# Fitting a helical minibinder to a phage ssDNA-binding protein

A tryptophan lies on the strands that form this binding site, with a phenylalanine nearby and lysines and aspartates around them. The target is an ssDNA-binding protein from an unclassified Caudoviricetes phage, and the binder has 76 residues in three helices. Every structure and binding outcome here is computed, and none is measured.

Target sequence: MAMPTITGQGMIFAGKDNEFAFGYGQSGKAWLKATIGVSASRKNDYGEYERTKEANIDVSAFGSLAEQIKESIEHKDIVNFTARLDGTDTFEKKDGTVNVKLTATLDSIGKVDPRD

Starting binder: DEEDEEEEERLYREFLDEFVQDPELRAQKRAFNNAVDRVQRGGDSPAAEAAVQRTYDRFINRFDREFEAFKRRKRQ

In the starting model, binder helices 2 and 3 cover target W31 and F62, while helix 1 lies against target R84, T105 and D107. Each trial applies script-chosen swaps to the best design so far, the incumbent. Residues belong to the binder unless marked as the target's.

## Trial 1: R13P, P23A, G43D

R13P, P23A and G43D on the binder: predicted binding is up versus the starting design. In helix 1, proline rests against target D107 as arginine did. Positions 23 (helix 2) and 43 (a loop) make no lasting contact, and D44 loses its salt bridge to target K16. The contacts don't explain the gain, but all three swaps carry forward.

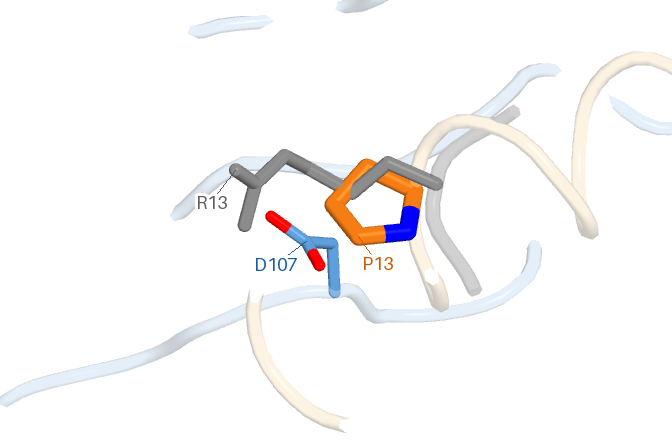
R13P beside target D107, with the old side chain gray, the new one orange and target residues blue. The close-ups each come from a single predicted structure, whose polar contacts are dashed; a bond that most other predictions lack is treated as absent in the text.

## Trial 2: P13D, F63I

The P13D/F63I variant is predicted to lose much of its affinity. D13 forms a salt bridge with target R84 but sits near target D107, where like charges may repel. In helix 3, I63 gives up phenylalanine's faint contact with target F62, and K29 loses its hold on target S60 and F62. Either swap could be responsible, and neither is kept.

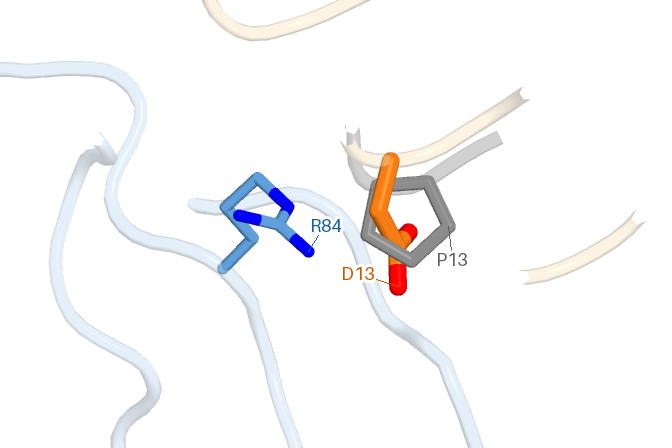
P13D with target R84, the old binder laid onto the new pose.

## Trial 3: R26K, N33F, Q53A

When R26K, N33F and Q53A are modeled, the complex is strongly destabilized. No reliable binding arrangement emerges, so only the old contacts offer clues. R26 grazes target D86, N33 hydrogen-bonds to target K33, and Q53 bonds to the backbone of target Y24. Phenylalanine and alanine side chains cannot make those bonds, which may contribute. The incumbent stays.

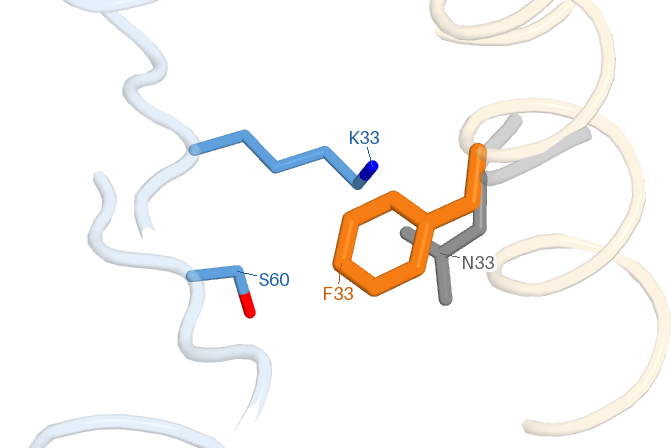
N33F with target K33 and S60.

## Trial 4: Q40E, I60F

Q40E and I60F on the binder: predicted binding is far down versus the incumbent. E40 in helix 2 keeps the hydrogen bond to the backbone of target K16, and F60 in helix 3 still meets target K29 and F62. However, Y56 and D64 lose packing against target Y24 and K29, respectively. The bulkier ring may disturb its neighbors, though the added charge could also matter.

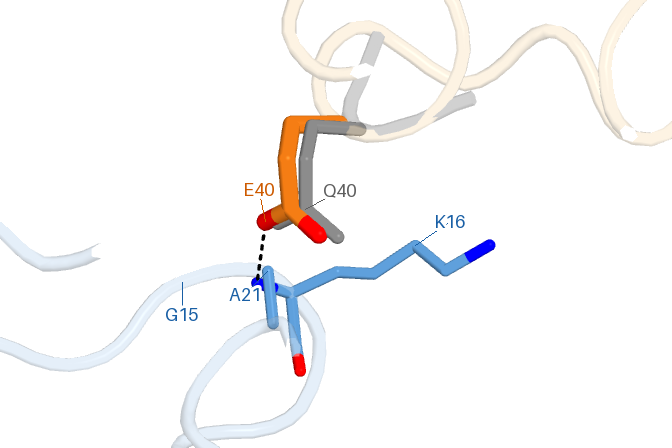
Q40E with target G15, K16 and A21.

## Trial 5: N34E, F59Y

The N34E/F59Y variant is expected to bind much more weakly. N34 in helix 2 brushes target D89, whereas E34 has no steady partner, perhaps because the acids repel. Y59 in helix 3 still lies against target F62 but brings a hydroxyl to a nonpolar contact. Helix 1 also loses packing against target R84 and D107. Both swaps are dropped.

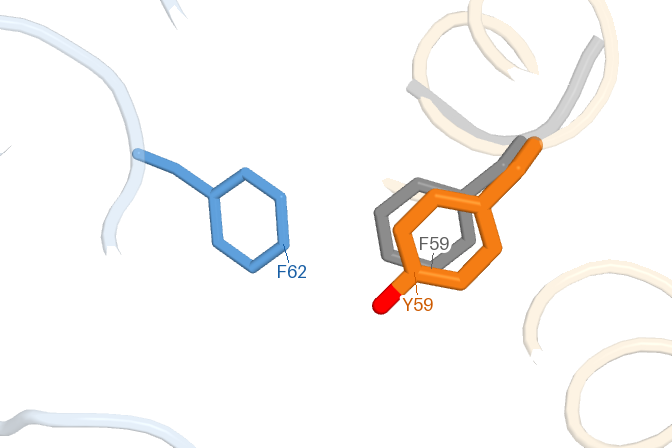
F59Y with target F62.

## Trial 6: P13H, F59W

Modeling P13H with F59W greatly destabilizes the complex. H13 replaces proline's simple packing with a hydrogen bond to target D107 and contact with target R84, while W59 stays on target F62. Meanwhile, L16 leaves target T105 and V20 leaves target M3. The larger side chains may shift the helices enough to outweigh their new contacts.

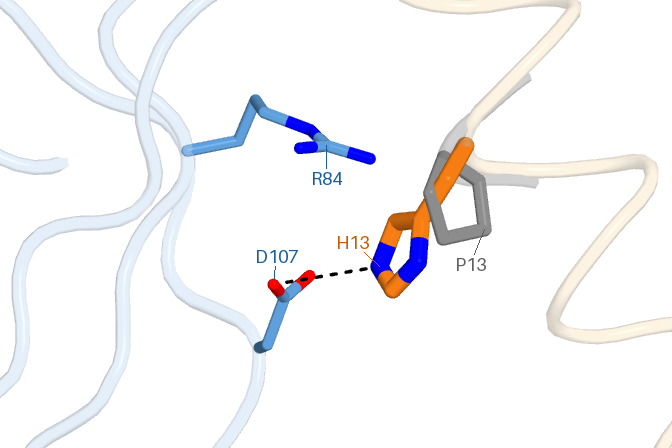
P13H with target R84 and D107, the old binder laid onto the new pose.

## Trial 7: D17N, R30E, Y56R

D17N, R30E and Y56R on the binder: computed binding falls sharply, and the binder cannot be placed with confidence. In the incumbent, Y56 of helix 3 nestles among target Y24, W31 and F62 and hydrogen-bonds to the backbone of target K29 and A30. Arginine probably suits that aromatic niche poorly. But D17N also removes the charge paired with target R84, and R30E puts an acid near target D89, so the cause is not isolated.

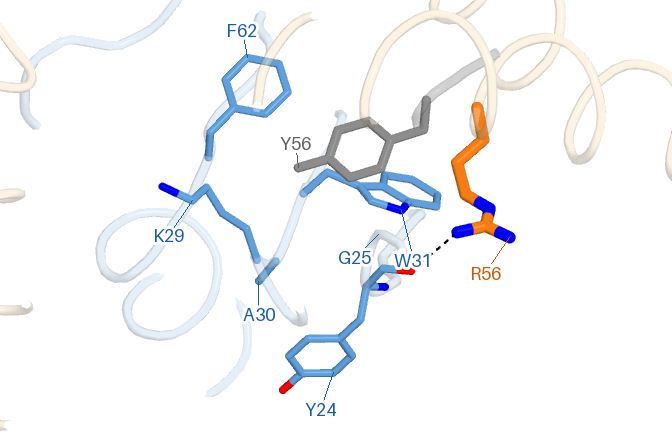
Y56R with target Y24, G25, K29, A30, W31 and F62.

## Trial 8: Y12D, V52L

The Y12D/V52L variant is predicted to suffer a large loss of affinity, and its placement is uncertain. Y12 in helix 1 only skims target F62, T105, L106 and D107, while V52 in helix 3 sits against target W31. Aspartate might be repelled by target D107, or leucine might crowd the tryptophan. The trial 1 design remains the incumbent.

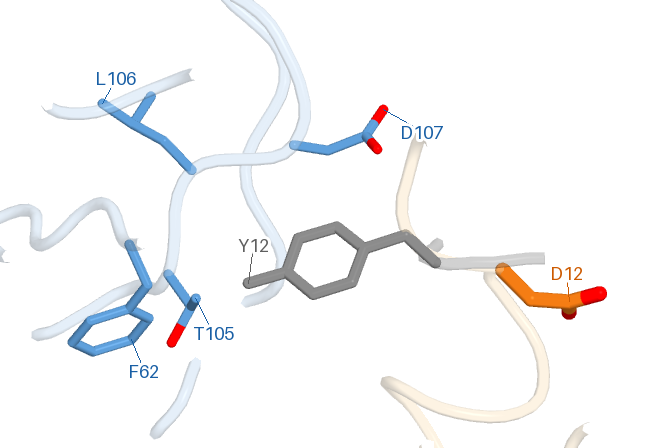
Y12D with target F62, T105, L106 and D107, the variant laid onto the earlier design's pose.

## Trial 9: R26A, Q40R, F63L

When R26A, Q40R and F63L are modeled, the complex is severely destabilized and has no trustworthy geometry. Q40 normally touches target A21 and bonds to the backbone of target K16, and a longer, positive arginine may fit badly beside that lysine. The other swaps shorten side chains that lightly touch target D86 and F62. None is kept.

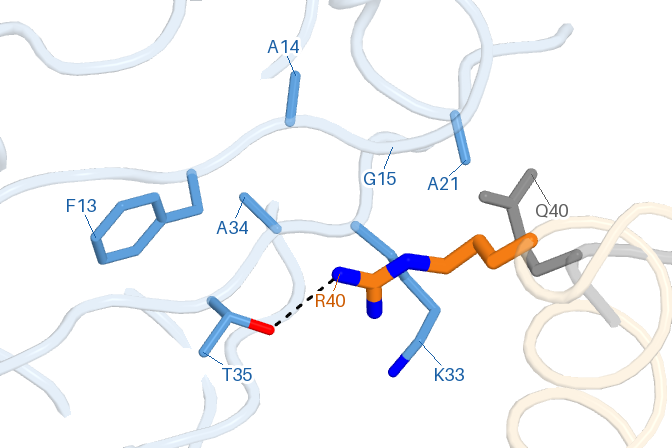
Q40R with nearby target residues, including G15, A21 and K33.

## Trial 10: E8S, N33D, N34R

E8S, N33D and N34R on the binder: predicted binding is up versus the incumbent. On helix 2, D33 turns a hydrogen bond with target K33 into a salt bridge, and R34 turns a glancing contact with target D89 into another. Position 8 stays off the interface. Charge pairing plausibly outweighs the costs: D33 lies near target D86, and K29 approaches target K33 and loses its bond to target T105. All three swaps carry forward.

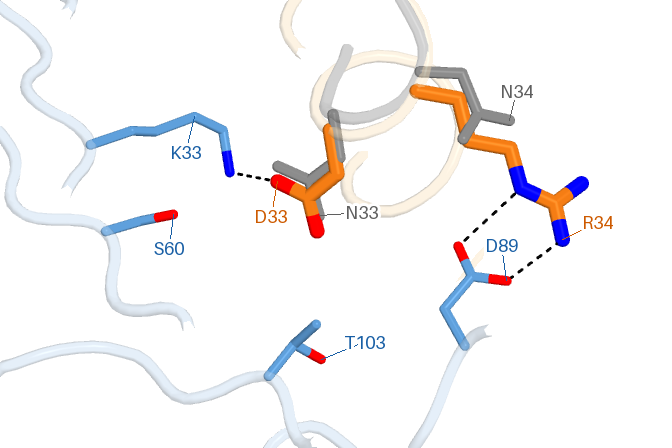
N33D and N34R with target K33, S60, D89 and T103.

## Trial 11: V36A, Y56F, F63P

The V36A/Y56F/F63P variant is predicted to lose a great deal of affinity. A36 still touches target W31 and K33. F56 keeps most of tyrosine's packing but, lacking the hydroxyl, loses the bonds to the backbone of target K29 and A30. P63 no longer brushes target F62 and may distort helix 3, so the missing hydroxyl is only one suspect.

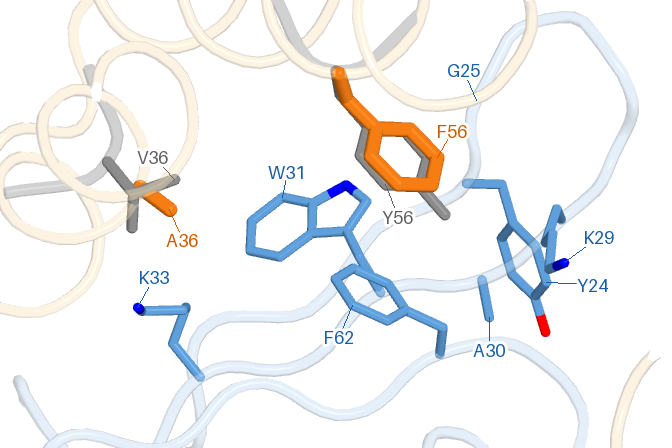
Y56F and V36A with target residues including K29, A30, W31, K33 and F62.

## Trial 12: D1S, Q28M

When D1S and Q28M are modeled, the complex is stabilized. Neither the N-terminal residue nor position 28 in helix 2 has a steady target contact, before or after. F63 now settles against target F62, which hints at an indirect effect, though the contacts don't show how it arises. This design becomes the incumbent.

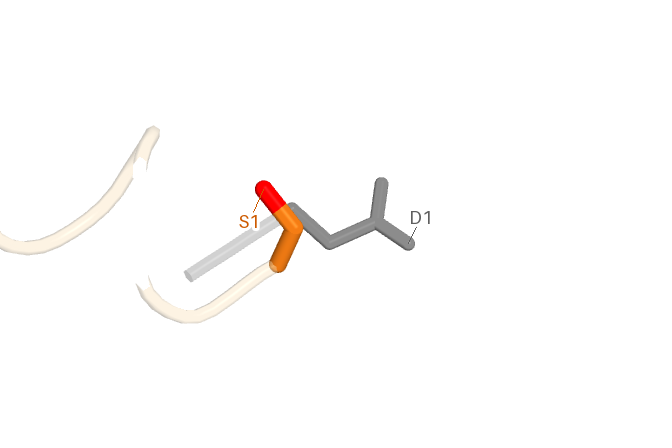
D1S, with no target residue close enough to be drawn.

## Trial 13: Q53A, F59Q

Q53A and F59Q on the binder: predicted binding drops steeply, with no dependable model of the complex. In this incumbent, Q53 only grazes target Y24, G25 and Q26, whereas F59 packs against target F62. Replacing that ring with a polar amide seems the likelier cause, although Q53A also appears in trial 3 and cannot be cleared.

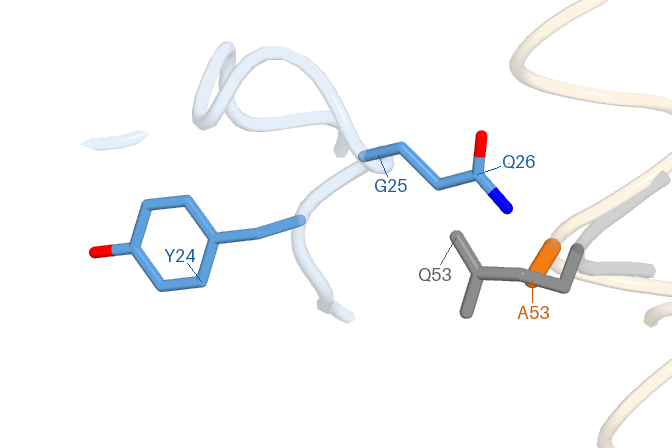
Q53A with target Y24, G25 and Q26.

## Trial 14: F19P, R30L, F63L

The F19P/R30L/F63L variant is expected to lose affinity. L30 still touches target D89 but cannot keep arginine's salt bridge, and L63 hardly reaches target F62. P19 trades light contacts with target D86 and T105 for packing against target A2. It may also bend helix 1, since L16 and V20 both leave target R84. The incumbent stands.

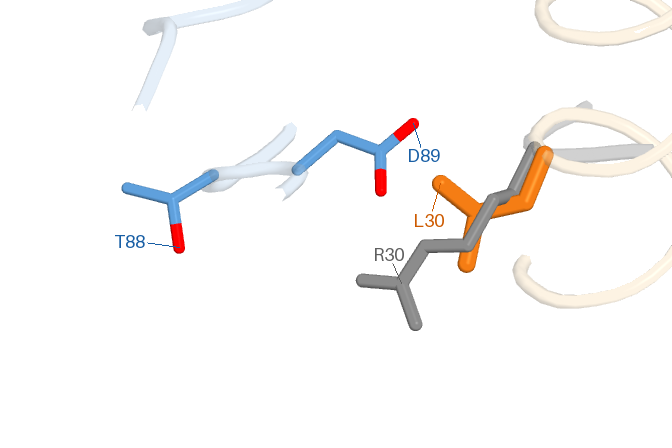
R30L with target T88 and D89.

## Trial 15: D33E, V36T, Q40F

Modeling D33E, V36T and Q40F destabilizes the complex. On helix 2, E33 loses aspartate's salt bridge to target K33, although D37 picks one up. T36 keeps valine's packing and adds a hydrogen bond to the same lysine. F40 stays against target A21 but loses the bond to the backbone of target K16, a plausible source of the decline. These swaps are dropped.

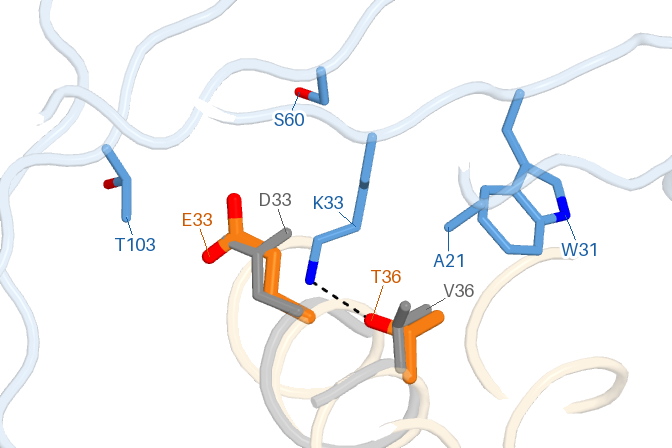
D33E and V36T with target A21, W31, K33, S60 and T103.

## Trial 16: D17S, D33E, Q53L

D17S, D33E and Q53L on the binder: predicted binding is about flat versus the incumbent, which stays. S17 loses the salt bridge to target R84, and L53 remains peripheral. D37 again takes over the pairing with target K33, while K29 regains its hydrogen bond to target T105, perhaps compensating. Because D33E is tolerated here, V36T or Q40F looks more suspect in trial 15.

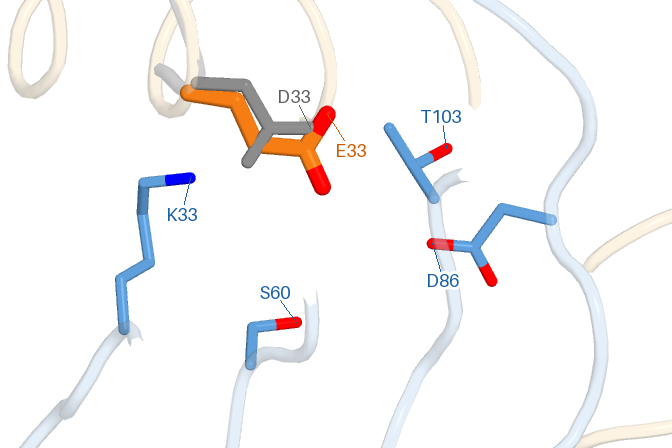
D33E with target K33, S60, D86 and T103.

## What this target wants

The best design comes from trial 12 and is predicted to bind far better than the start. It carries D1S, E8S, R13P, P23A, Q28M, N33D, N34R and G43D.

Final binder: SEEDEEESERLYPEFLDEFVQDAELRAMKRAFDRAVDRVQRGDDSPAAEAAVQRTYDRFINRFDREFEAFKRRKRQ

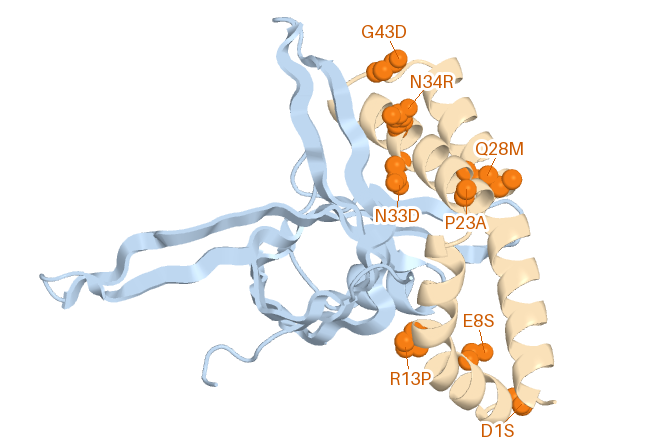
The final complex, with the target pale blue, the binder pale orange and side chains that differ from the start as orange spheres.

Every trial combines swaps, so preferences at single positions are inferences. The predictions favor closely fitted nonpolar cover, with F32, V36 and V52 on target W31, and F59, I60 and F63 on target F62. Tyrosine at 56 spans both patches and bonds to the target backbone.

Around that core, they favor complementary charges. K29 faces target D86, R30 and R34 face target D89, and D33, D37 and D64 pair with target K33, K101 and K29, respectively. Neutral Q40 holds the backbone of target K16. On helix 1, compact P13 and nonpolar L16 and V20 supply packing, while D17's salt bridge appears dispensable in at least one combination.

The predictions disfavor designs that replace Y56 or F59, enlarge V52 or I60, or put proline at 19 or 63. Acids at 12, 13, 30 or 34, all near target aspartates, likewise appear only in designs predicted to bind much more weakly.